Q: The target is bacterial Peptidase M15, with this sequence: MKRLNDFQLSKHFNLREFMCPCCGRVKIYPDLIEALELLRKYIGAKPIYITSGYRCPEHNRAIGGAPDSDHLYGYAADIVVEGMSGAALALAATAFPTLIKRIGTYDGNSEMVHIGIQDRSPLPSRWGPVWSEQERDDKNA

The starting nanobody, numbered sequentially along its chain, is: QVQLVESGGGLVQPGRSLRLSCAASGYNLSGDSMAWYRQAPGKQRELVASIFPAGRLRYADSVKGRFTISRDNGKNTVYLQMNSLKPEDTAVYYCNVITANYWGQGTQVTVSS

A: All structures and binding effects discussed here are computed predictions, not measurements.

Q: What do the binder replacements I98Y and N101M do in round 1?

A: They are predicted to impair binding severely. In CDR3, I98 rests against target T51 and M112, while N101 only grazes target G108. The variant has no reliable pose. Tyrosine may be too bulky at 98, but neither replacement is tested alone. The starting design remains the template, the best so far.

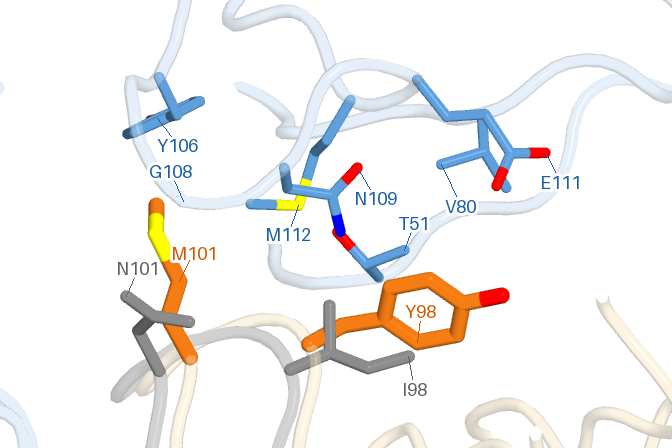
I98Y and N101M near target T51, G108 and M112, with old side chains gray, new ones orange and target residues blue. In every panel, a dashed line is a polar contact in that particular model; the text goes by what most predictions agree on, which may be fewer bonds.

Q: How do D32E and Y102L fare in round 2?

A: Predicted binding is improved, and both enter the template. In CDR1, D32 only brushes target P21, H59 and I63, whereas E32 hydrogen-bonds to H59, plausibly because its extra methylene gives the carboxylate more reach. In CDR3, L102 gives up the tyrosine's hydrogen bond to the backbone of target A62. Elsewhere, binder P53 gains packing against target E17, and binder Y27 loses its packing against target A62 and I63.

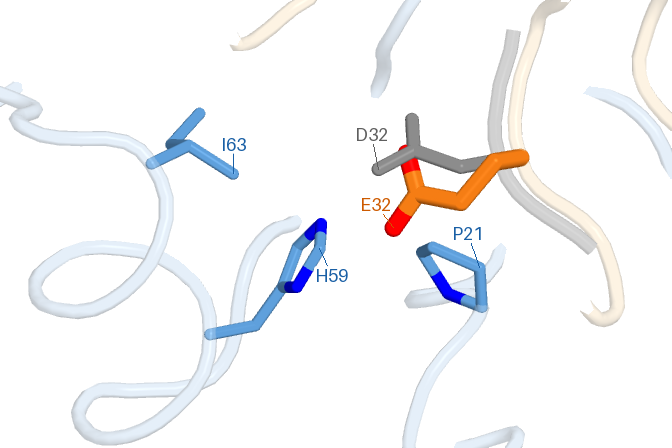
D32E beside target P21, H59 and I63.

Q: Round 3 pairs A54G with R58I. What happens?

A: Predicted affinity falls sharply, so the template stays. In CDR2, A54 lies against target R16 and E17, while R58 contacts target Y49 and E82 and forms a salt bridge with E111. The variant cannot be placed with confidence. Losing a positive charge beside two glutamates could be responsible, as could losing the alanine's packing.

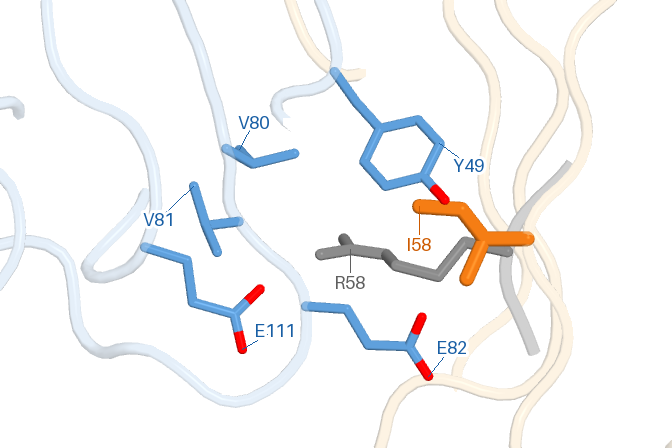
R58I with target Y49, E82 and E111.

Q: What about Y27I in round 4?

A: It is far inferior by the score and is dropped. In CDR1, Y27 lightly touches target H59 and I63, and isoleucine keeps only a faint contact with I63. So small a change in contacts does not explain the size of the loss.

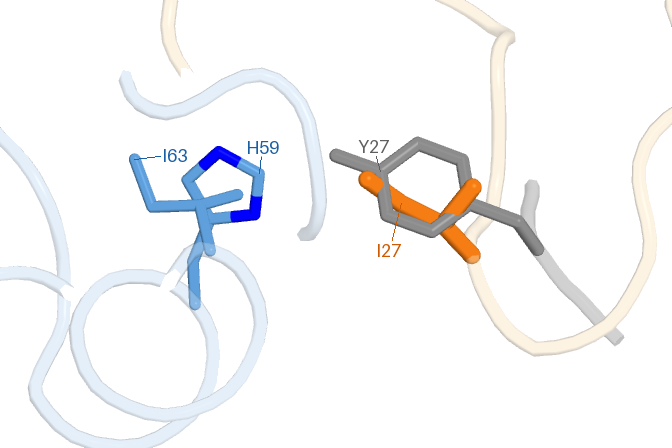
Y27I near target H59 and I63.

Q: Round 5 brings R56G and L102Y. What is the result?

A: A large predicted loss, and neither is kept. R56 in CDR2 forms a salt bridge with target E17, hydrogen-bonds to the backbone of target I48 and leans on target Y49. Binder L102 has no lasting contact. No dependable pose emerges, and glycine has no side chain to take over the arginine's roles.

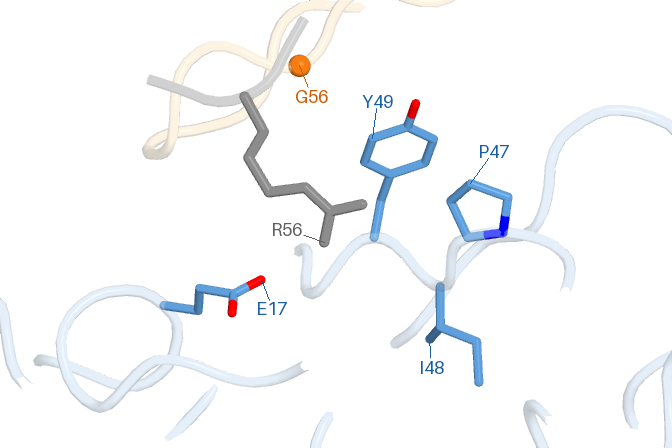
R56G with target E17, I48 and Y49.

Q: And R56G by itself in round 6?

A: Predicted binding is again greatly reduced, leaving the template as it is. Removing this arginine is enough to leave the pose uncertain, which suggests that its combination of charge, hydrogen bonding and packing anchors CDR2.

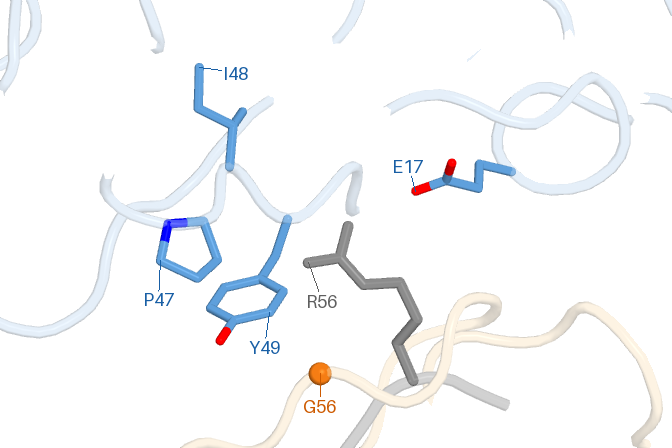
R56G facing target E17, P47, I48 and Y49.

Q: What does S33G do in round 7?

A: It is predicted to impair binding heavily and is discarded. S33 in CDR1 sits against target T51 and hydrogen-bonds to its backbone. The glycine variant has no trustworthy placement. It probably loses a close polar fit, and may also loosen the loop.

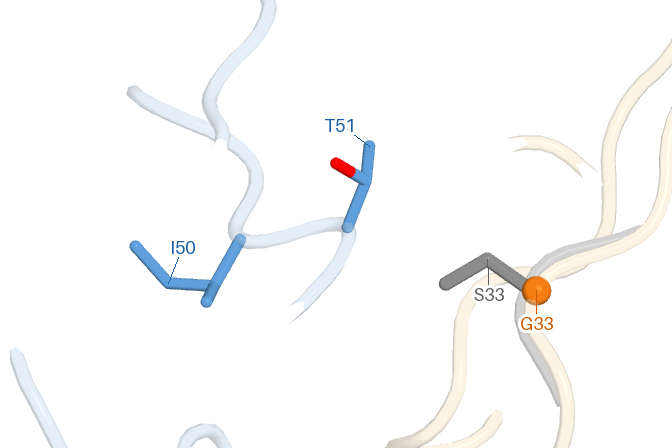
S33G beside target I50 and T51.

Q: How do R58Y and Y59S perform in round 8?

A: The pair is far inferior by the score, so the template holds. Binder R58 has its salt bridge to target E111 and its packing against Y49 and E82, while binder Y59 merely skims E82. The new pose is unresolved. Tyrosine, like isoleucine earlier, lacks the positive charge that seems to suit this acidic patch, though both come with a second replacement.

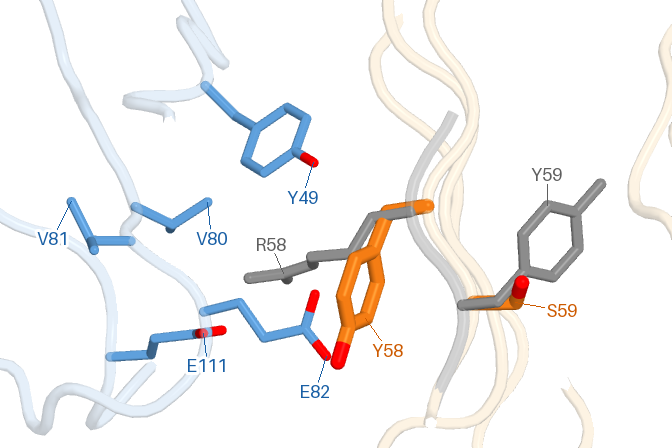
R58Y and Y59S, overlaid on the earlier design's pose, near target Y49, E82 and E111.

Q: Round 9 is T99V. How does it compare?

A: Predicted affinity rises, and V99 joins E32 and L102 in the template. In CDR3, T99 makes only glancing contact with target T51, S52 and I63. Valine settles against T51 and S52, and binder Y27 regains its packing against I63. Exchanging a hydroxyl for a methyl preserves the branched shape, so this spot appears to prefer a nonpolar group of similar size.

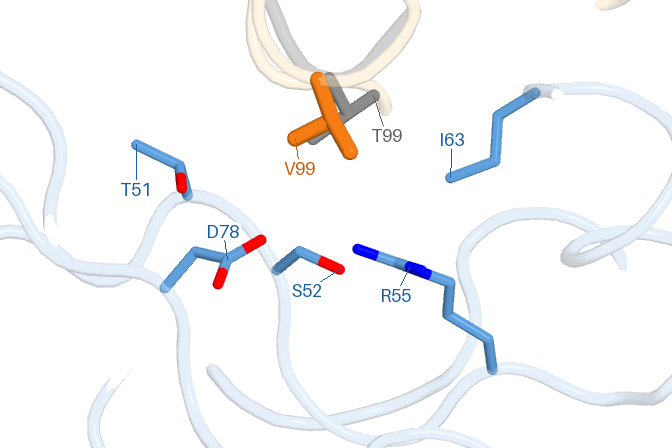
T99V among target T51, S52 and I63.

Q: What comes of F52L and A100P in round 10?

A: Predicted binding is drastically reduced, and both are set aside. F52 in CDR2 covers target Y49, T51 and V80, and A100 in CDR3 meets target I63. No reliable complex is modelled for the variant. Leucine lacks the ring's broad face and proline restricts the backbone, so either could be the cause.

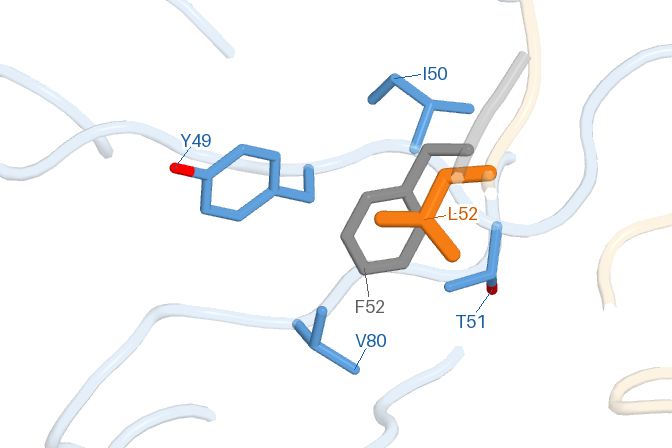
F52L with target Y49, T51 and V80.

Q: And L29I with L102Y in round 11?

A: Predicted binding is essentially unchanged, so the template is retained. Neither leucine nor isoleucine at CDR1 position 29 holds a contact with the target. L102 has none either, and tyrosine there only grazes target A62.

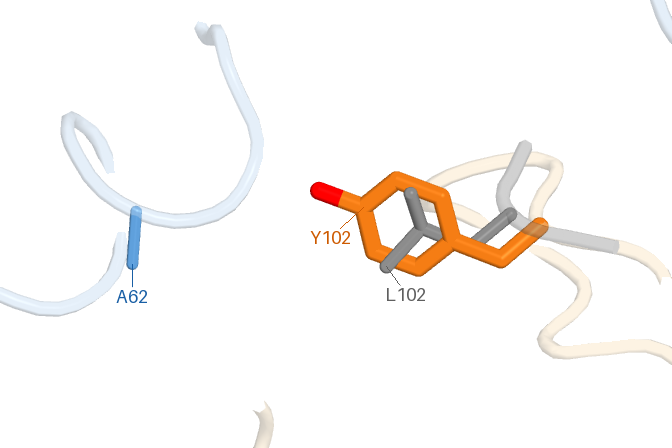
L102Y near target A62.

Q: What does L102Y alone give in round 12?

A: It is about level by the score, and L102 stays. The tyrosine again just brushes target A62, without its original hydrogen bond. This suggests that D32E supplies the predicted gain of round 2, although the template now also carries V99.

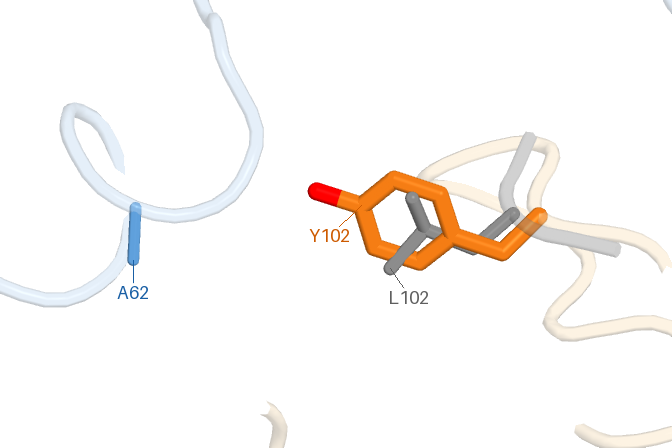
L102Y alongside target A62.

Q: Round 13 applies R56G to the current template. What follows?

A: Predicted affinity falls steeply, and the arginine is kept. Without the side chain that links to target E17, I48 and Y49, the pose is once more uncertain. The packing from binder V99 apparently cannot compensate.

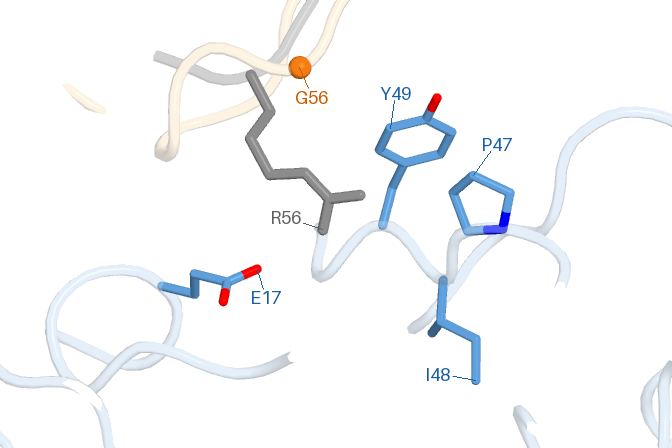
R56G amid target E17, I48 and Y49.

Q: How do A54Q and L57F fare in round 14?

A: They bring a large predicted loss and are not adopted. In CDR2, Q54 keeps the alanine's contacts with target R16 and E17 and adds a hydrogen bond to target R3. Position 57 hardly reaches target Y49 with either side chain. However, binder P53 loses its packing against target E17 and T51, so the new bond may be outweighed by a poorer seating of the loop.

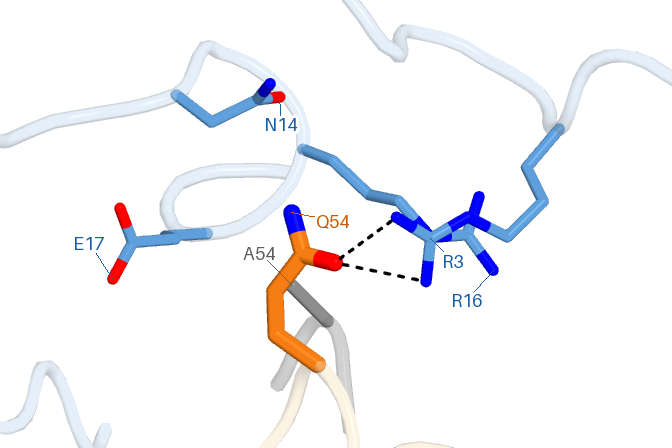
A54Q with target R3, R16 and E17.

Q: What about F52S in round 15?

A: It is predicted to impair binding greatly, so F52 remains. The variant has no credible pose, presumably because a small polar serine cannot replace a ring spread across target Y49, T51 and V80. A need for that broad surface would also fit the round containing F52L.

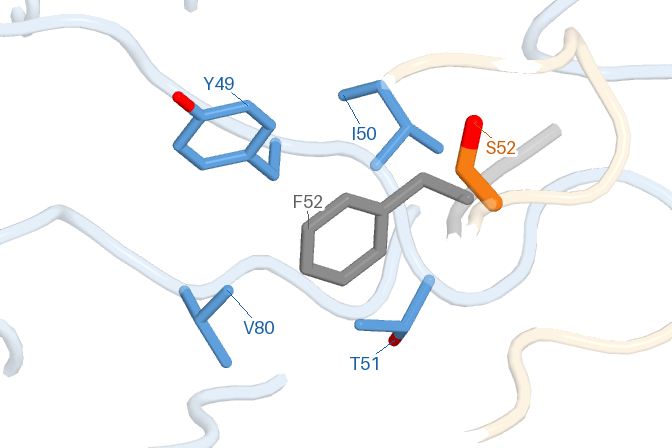
F52S, superimposed on the earlier design's pose, near target Y49, T51 and V80.

Q: Round 16 combines S30Y and L57F. What happens?

A: Predicted binding is reduced, and the template stands. Before and after, CDR1 position 30 only skims target P21, as position 57 does target Y49. Binder P53 again loses its packing against target T51. Both rounds with L57F share that change, hinting that it disturbs CDR2, but it is never isolated.

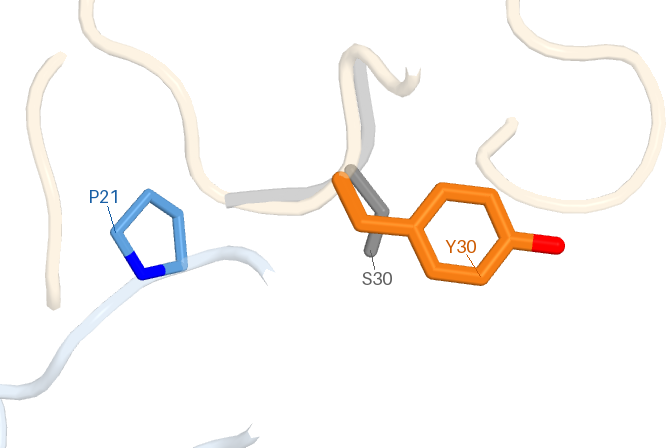
S30Y beside target P21.

Q: What does Y27F do in round 17?

A: Predicted affinity holds about steady, and Y27 is retained. Both rings rest against target I63, so the hydroxyl looks dispensable. Given the large loss with isoleucine on an earlier template, the aromatic ring may be what matters.

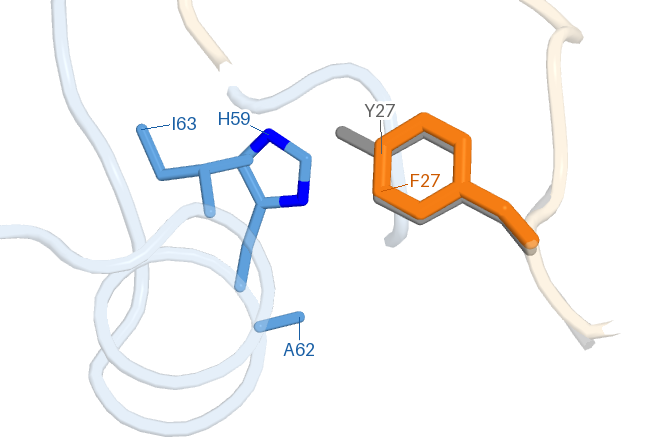
Y27F with target H59, A62 and I63.

Q: Which design is best overall?

A: The template from round 9, carrying D32E, T99V and Y102L, is superior to the start by the score and has a confidently predicted interface. Its sequence is: QVQLVESGGGLVQPGRSLRLSCAASGYNLSGESMAWYRQAPGKQRELVASIFPAGRLRYADSVKGRFTISRDNGKNTVYLQMNSLKPEDTAVYYCNVIVANLWGQGTQVTVSS

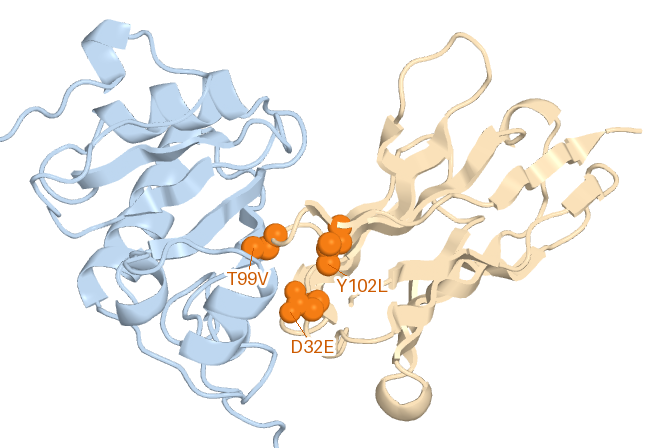
The whole final complex, with the target pale blue, the binder pale orange and the side chains from D32E, T99V and Y102L as orange spheres.

Q: What does this target want from a binder?

A: The predictions favor close coverage of the target strand from Y49 to S52. On the binder, that means an aromatic F52, a small hydrogen-bonding S33, a nonpolar V99 and probably an aliphatic I98. Around this core, they favor R56 pairing with target E17 and, less certainly, R58 pairing with target E111 and E32 reaching target H59. An aromatic residue at binder position 27 suits the helix at target I63, while position 102 accepts leucine or tyrosine.

The predictions argue against stripping down the side chains at binder positions 33, 52 and 56, or putting isoleucine at 27. On evidence from paired replacements only, they also discourage removing the charge at 58, enlarging 98, and CDR2 changes that draw P53 away from the target, even when a hydrogen bond is gained.